Side-chain preferences of a minibinder against a DUF2750 protein

The target is a DUF2750 domain-containing protein from Gammaproteobacteria. Its binding site lies near the N-terminus, on a largely helical surface where acidic side chains alternate with tyrosines. All structures and binding effects described here are computed predictions, and none is an experimental measurement.

Target sequence: MRYEPYQDEYAAVPTMTDEELLEYFLYRILETDEIWGLKDGPIWQTRKIGGQTTLPVWPFKRFAEEAAVGEWQHCKPAADSMEYFIYRTLNKLAAQNAMIDIMPRTSGAGCLITPQRLLTILENTMHSGEYTLED

Starting design, a minibinder of 72 residues: SRPERITAEMRSLLDELAEADGGSAAAKLGLVIRVNQALDRFERNRARMNSEGRRAARELRDALARFREANQ

Predicted starting complex, target first:
Amino acid sequence: MRYEPYQDEYAAVPTMTDEELLEYFLYRILETDEIWGLKDGPIWQTRKIGGQTTLPVWPFKRFAEEAAVGEWQHCKPAADSMEYFIYRTLNKLAAQNAMIDIMPRTSGAGCLITPQRLLTILENTMHSGEYTLED
Amino acid sequence: SRPERITAEMRSLLDELAEADGGSAAAKLGLVIRVNQALDRFERNRARMNSEGRRAARELRDALARFREANQ
């Protein structure tokens, strides 16, 4: 199992729309079983977007490492398994009325999504088999 | 993981690369990811592959290189 993006993925990510970022994220995490974020000590690093607490996530460690700049330069990448993310992390974020920022880039936010919507998508994908990139 | 399936997958991806024309960036990336994954499977199983499998892998690498250049 490969746990790093291919070079082609690096080249493509900056040009993706929000919908493409979501689809790409889902495709890759279903293969790796890893959802990456940034930690400041024991605490997941978040930021405010429009007054809402927002958790950034990435499908690979390397993307999270690259995002650890500026105000996040002190953070270290860390990951949940898919199971932990679905049954613990998403429920905690929902209780906090927090959002998820899928693959934020240096230019700004990636795909902003509620934990409830992401949970529904993941549960449906896992129930029906496999989520694939839309063509 | 069977050598015949790995070879058939690479041959199918060769056809897909040859037929990709100007599809969306997302579709092209998805195809490129699948090609890279197939080549990784080949390399992990190289010792079990025959000459047909090795030729398919060589052709697929060459086709991928041309596809990247044409679609940067």

The binder meets the target mainly through its second helix. Along it, Ala26 rests against target Glu20, Leu29 against Asp8, Glu9 and Ala12, Val32 against Asp8, and Ile33 against Glu9 and Tyr27. Binder Asn36, Gln37 and Asp40 gather around target Tyr6 and form hydrogen bonds to Asp8, Glu31 and Tyr6, respectively. From the third helix, binder Arg68 makes a salt bridge with target Asp8. Every swap below is made in the binder and judged against the best design so far, initially the starting design.

The first design carries Asp40Val and ranks far worse than the start. Asp40 both lies against target Tyr6 and hydrogen bonds to it, whereas the valine design cannot be placed on the target with confidence. Valine has no polar group to keep that bond, and its branched shape is a modest fit for a helix, so either property may contribute.

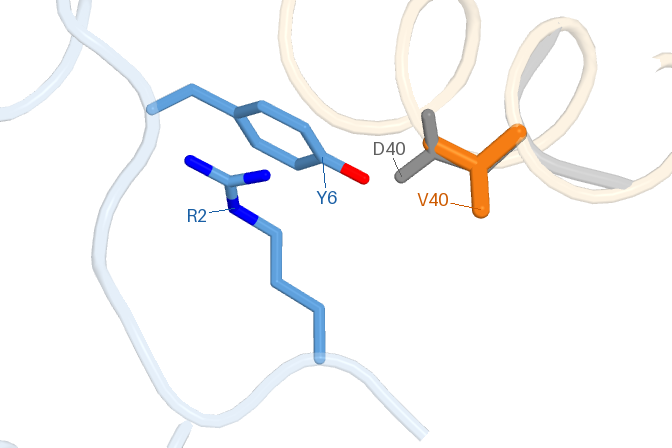
Asp40Val overlaid on the earlier pose near target Arg2 and Tyr6, with the old side chain in gray, the new one in orange and target residues in blue. Only one of the repeated predictions is pictured each time, with dashes for its possible hydrogen bonds; the text goes by what most predictions agree on, which may be fewer bonds.

Arg34Thr, also in the second helix, scores below the starting design. Both arginine and threonine only graze target Tyr27, so the contacts do not explain the loss. Possibly the binder misses a positive charge near an acidic target, or threonine supports the helix less well.

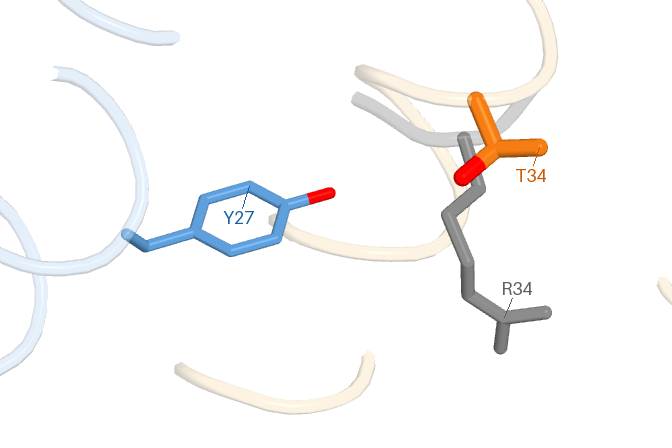
Arg34Thr beside target Tyr27.

With Leu29Lys, the binder is predicted to bind much more weakly. Leucine fits against target Asp8, Glu9 and Ala12, and with lysine no reliable binding mode emerges. The acidic neighbours might seem to invite a positive charge, but the result suggests that this spot needs a compact nonpolar group against the alanine and the carbon portions of the acids.

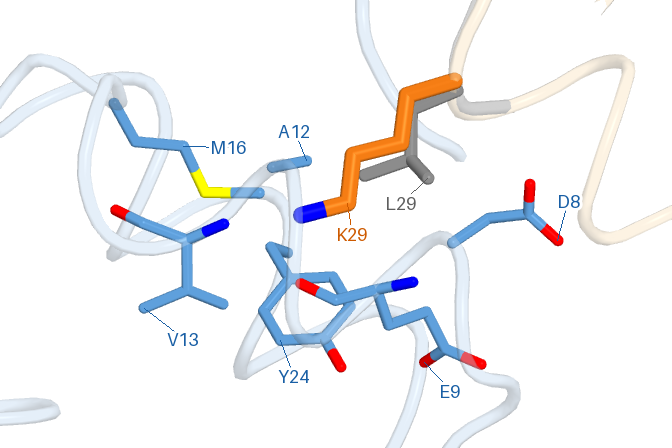
Leu29Lys overlaid on the earlier pose, near target Asp8, Glu9, Ala12 and Tyr24.

The Val32Arg design ranks worse than the start. Valine sits against target Asp8, and arginine keeps that contact while adding a salt bridge to the same residue. Since Asp8 already pairs with binder Arg68, another arginine may add too little to repay the cost of ordering a long side chain and stripping away its water.

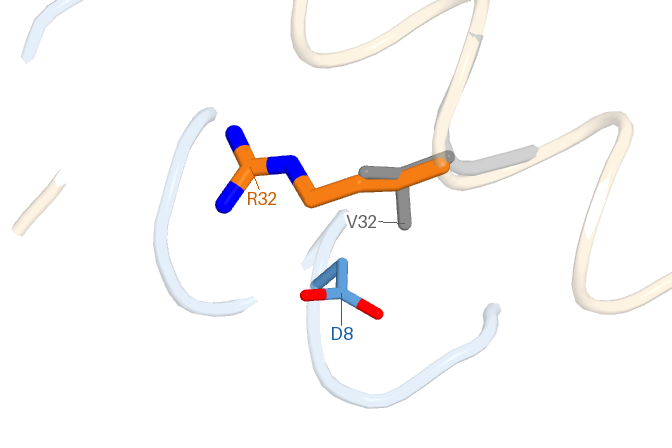
Val32Arg beside target Asp8.

Ile33Phe scores far below the starting design. Isoleucine lies in the middle of the binding helix, against target Glu9 and Tyr27, and its replacement leaves the position of the binder uncertain. A rigid aromatic ring is probably too bulky for this space, even though it preserves the hydrophobic character.

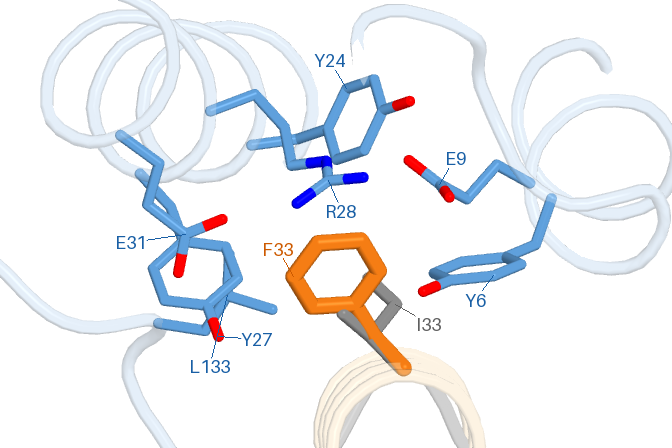
Ile33Phe overlaid on the earlier pose, among target Tyr6, Glu9, Tyr24, Tyr27 and Arg28.

At the same position, Ile33Leu also ranks far worse. The isoleucine contacts with target Glu9 and Tyr27 again give way to a complex with no dependable arrangement. Leucine has the same size as isoleucine but branches one carbon farther from the backbone, which suggests that shape matters here as well as volume.

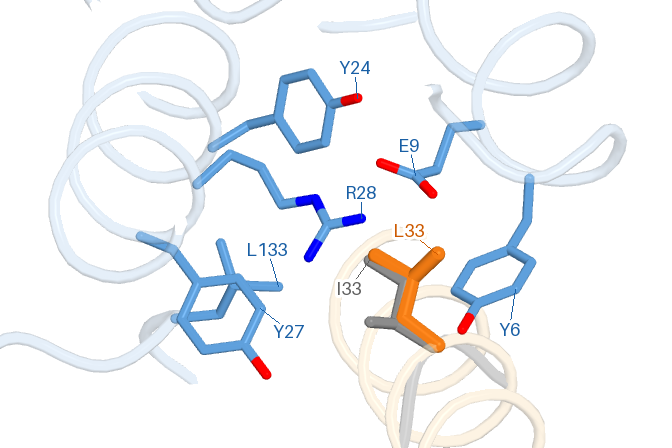
Ile33Leu overlaid on the earlier pose, among target Tyr6, Glu9, Tyr24, Tyr27 and Arg28.

The design with Leu29Phe is predicted to bind far more weakly than the start. Where leucine nestles against target Asp8, Glu9 and Ala12, phenylalanine yields no convincing docked structure. Taken with the lysine result, this implies that being nonpolar is not enough, and that the side chain must also have roughly the dimensions of leucine.

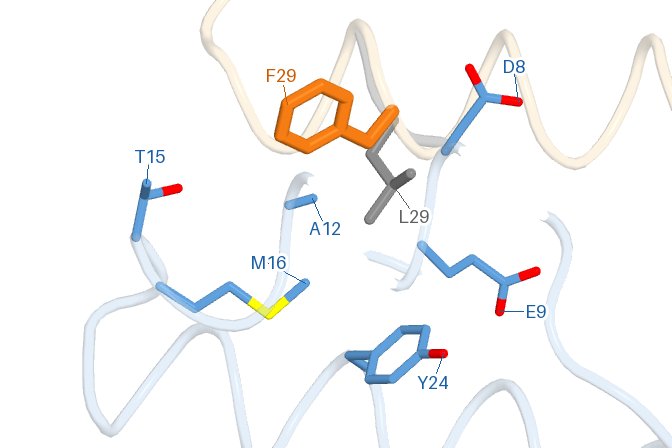
Leu29Phe overlaid on the earlier pose, near target Asp8, Glu9, Ala12 and Tyr24.

Gln37Phe ranks far worse than the starting design. Glutamine leans on target Tyr6 and hydrogen bonds to target Glu31, while the phenylalanine design has no well-defined placement. A phenyl ring cannot make that bond, and it may leave the carboxylate of Glu31 covered without a partner.

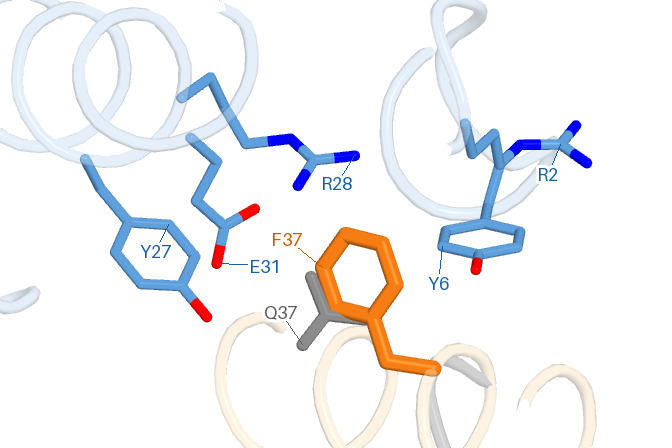
Gln37Phe overlaid on the earlier pose, near target Arg2, Tyr6, Arg28 and Glu31.

Next, Asn36Asp scores far below the start. Asparagine touches target Tyr6 and forms a hydrogen bond with target Asp8, but with aspartate the complex cannot be modelled confidently. The shape hardly changes, so the likely cause is chemical: an amide able to donate a hydrogen bond becomes a negative charge facing another acid.

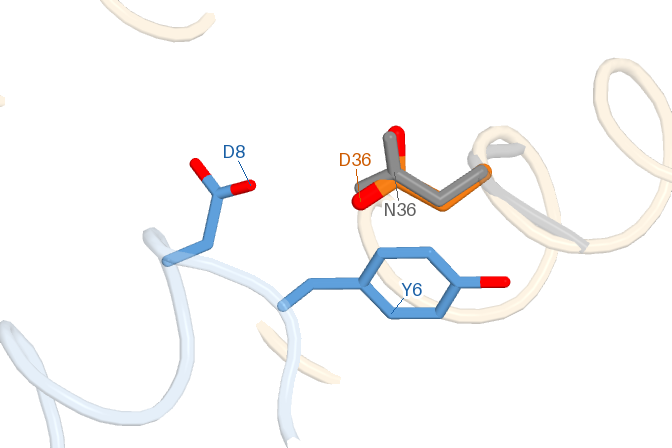
Asn36Asp overlaid on the earlier pose, beside target Tyr6 and Asp8.

Asp40Lys gives a design predicted to bind much more weakly. The aspartate's hydrogen bond and packing with target Tyr6 have no clear counterpart, because the binder no longer settles in a trustworthy position. As both valine and lysine do poorly, a short hydrogen bond acceptor appears to suit this spot, despite the overall acidity of the site.

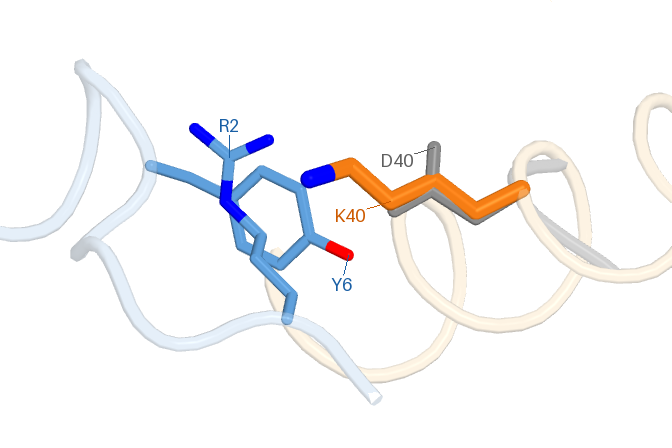
Asp40Lys overlaid on the earlier pose, near target Arg2 and Tyr6.

Ala25Lys, near the beginning of the second helix, ranks better than the start. Alanine has no lasting contact with the target, whereas lysine reaches far enough to hydrogen bond to target Thr15. Binder Ile33 also gains packing against target Arg28. The longer side chain seems to extend the interface at its edge, where a positive charge may suit the nearby target Glu20. This becomes the best design so far, and Lys25 is carried forward.

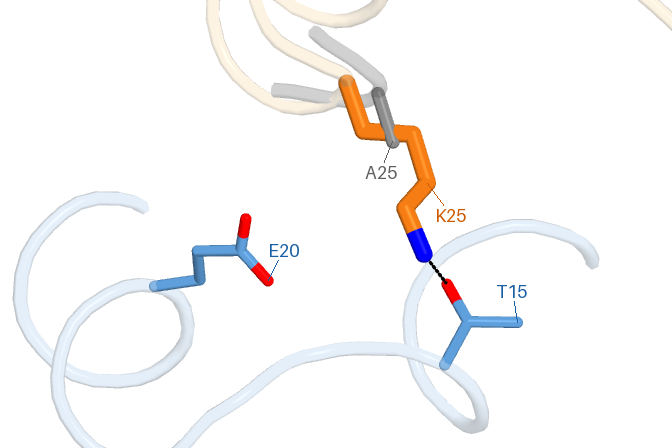
Ala25Lys with target Thr15 and Glu20.

On this background, Arg68Glu in the third helix ranks far worse. Arginine forms a salt bridge with target Asp8; glutamate still touches that residue but brings a like charge close to it. The hydrogen bond from binder Asn36 to Asp8 disappears, as does the contact of binder Ile33 with target Arg28, suggesting that the repulsion disturbs the wider interface.

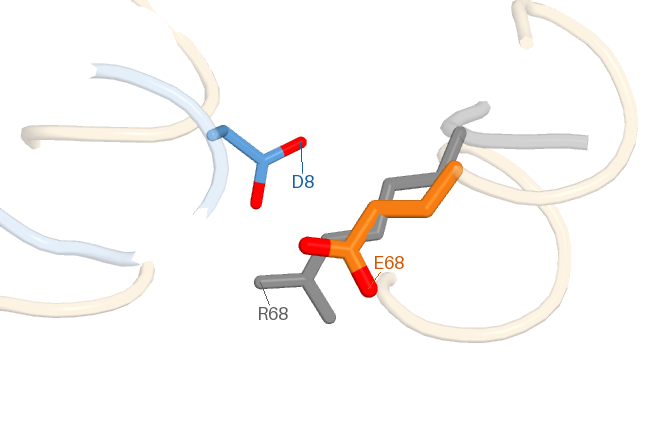
Arg68Glu beside target Asp8.

Arg68Val likewise scores far below the Lys25 design. Valine only brushes target Asp8, and the salt bridge is gone. Because a neutral residue also incurs a large loss, repulsion is unlikely to be the whole explanation for the glutamate result. The reach and positive charge of arginine appear valuable in themselves.

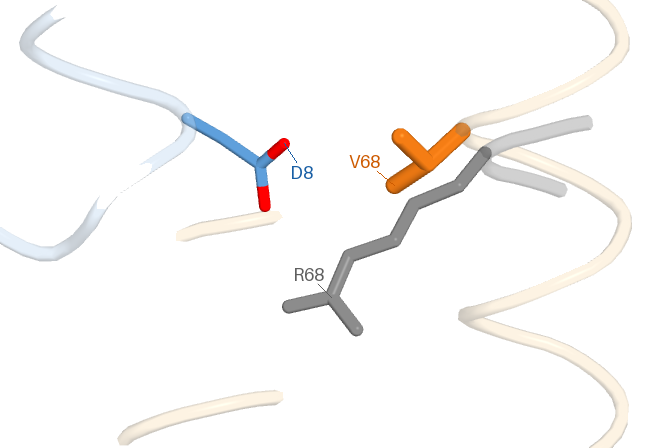
Arg68Val beside target Asp8.

With Gln37Tyr, the binder is predicted to bind far more weakly than the best design so far. Like glutamine, tyrosine contacts target Tyr6 and hydrogen bonds to Glu31, and it adds packing against target Arg2 and a hydrogen bond to target Arg28. These contacts do not account for the outcome. Since phenylalanine also does poorly, an aromatic ring may be hard to accommodate here, whether or not it can bond to Glu31.

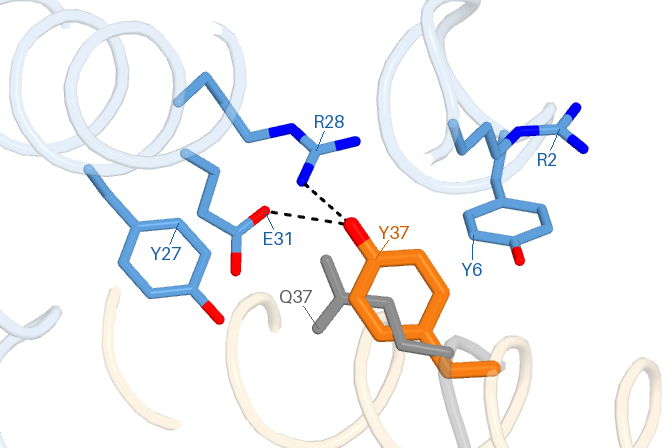
Gln37Tyr among target Arg2, Tyr6, Tyr27, Arg28 and Glu31.

Gly30Arg scores above the Lys25 design. Glycine scarcely reaches target Tyr27, while arginine lies against it. The long chain and flat charged tip of arginine are well suited to an aromatic ring, and replacing a flexible glycine may also steady the second helix, although this one swap cannot separate the effects. Arg30 joins Lys25 in the best design so far.

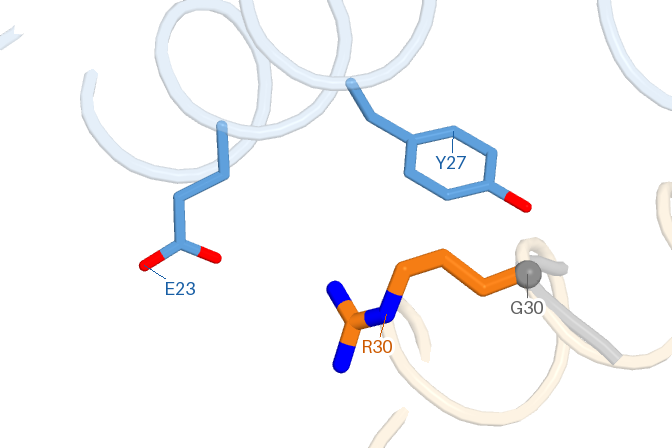
Gly30Arg with target Glu23 and Tyr27.

The Arg44Tyr design ranks about level with the best design so far. Neither side chain, at the far end of the second helix, keeps a steady contact with the target, which probably explains why such different chemistry matters so little. Arg44 is retained.

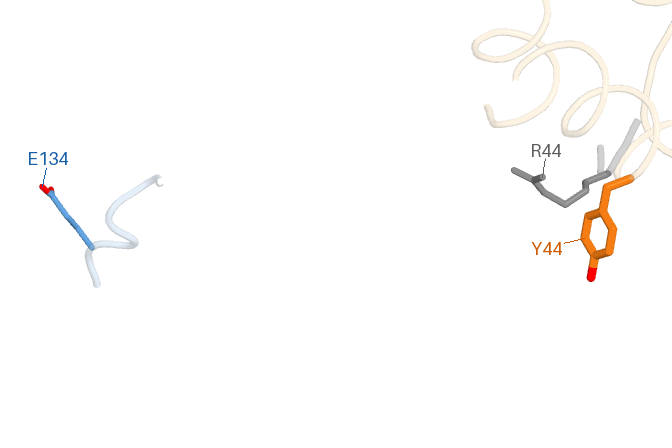
Arg44Tyr with target Glu134.

Ala26Met is predicted to bind more tightly than the design carrying Lys25 and Arg30. In that design, alanine makes only a glancing contact with target Glu23. Methionine instead settles against target Met16, Glu20 and Tyr24, and its flexible, nonpolar chain plausibly covers a patch that a methyl group cannot reach. Met26 is kept in the new best design so far.

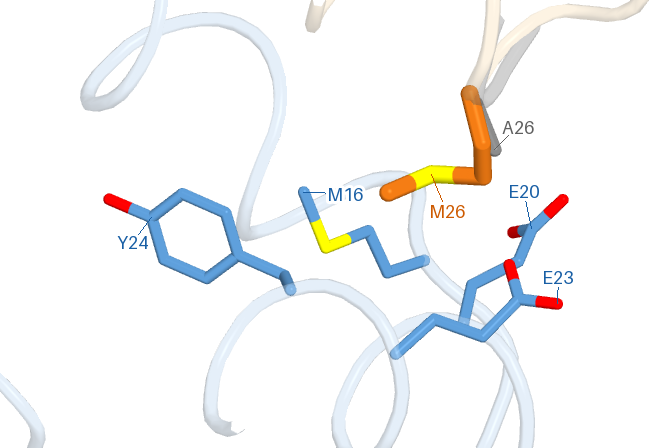
Ala26Met among target Met16, Glu20, Glu23 and Tyr24.

Ile33Leu, now made alongside Lys25, Met26 and Arg30, ranks worse than the best design so far. Both isomers contact target Tyr6, Glu9, Tyr27 and Arg28, so the difference presumably lies in finer details of fit. The loss is smaller than for the same swap in the starting design, and the binder keeps a defined position. A broader interface may cushion the change, but isoleucine is still preferred and stays.

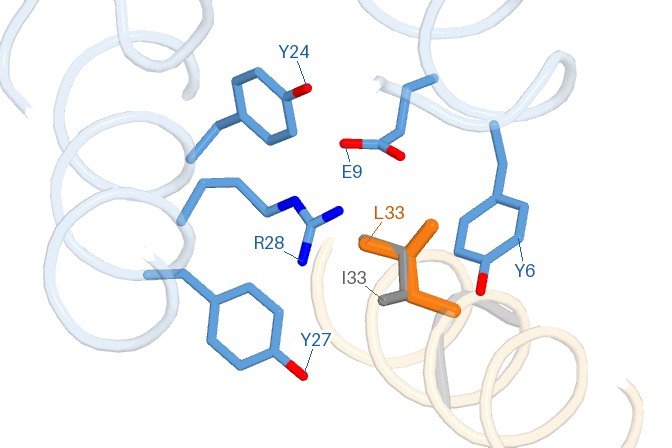
Ile33Leu among target Tyr6, Glu9, Tyr24, Tyr27 and Arg28.

The best design of the series combines Ala25Lys, Ala26Met and Gly30Arg. It ranks far better than the start, and its interface is predicted with confidence.

Final design: SRPERITAEMRSLLDELAEADGGSKMAKLRLVIRVNQALDRFERNRARMNSEGRRAARELRDALARFREANQ

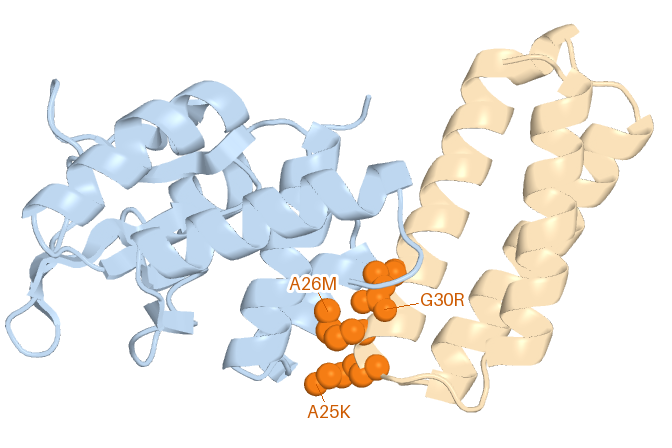
The whole final complex, with the target in pale blue, the binder in pale orange and the side chains that differ from the start as orange spheres.

Against this target, the predictions favor a helix with a closely fitted aliphatic centre. Binder Leu29 lies against target Asp8, Glu9, Ala12 and Tyr24, Ile33 against Tyr6, Glu9, Tyr27 and Arg28, and Val32 against Asp8. Beside this centre they favor specific polar partners: an amide at binder position 36 for target Asp8, another at 37 for Glu31, a short acceptor at 40 for Tyr6, and arginine at 68 to pair with Asp8.

Longer side chains are favored toward the beginning of the helix. In the final model, binder Lys25 hydrogen bonds to the side chain and backbone of target Thr15 and forms a salt bridge with Glu20. Binder Met26 covers target Met16, Glu20 and Tyr24, and binder Arg30 rests on target Tyr27.

The predictions disfavor aromatic rings at binder positions 29, 33 and 37, leucine at 33, threonine at 34, valine at 40 or 68, and acids at 36 or 68, where they face target Asp8. Positive charge also ranks worse at 29, 32 and 40, so the acidity of the site is no general guide. The best-ranked designs preserve the central packing and its neighbouring polar contacts, and add reach where small residues leave the target surface uncovered.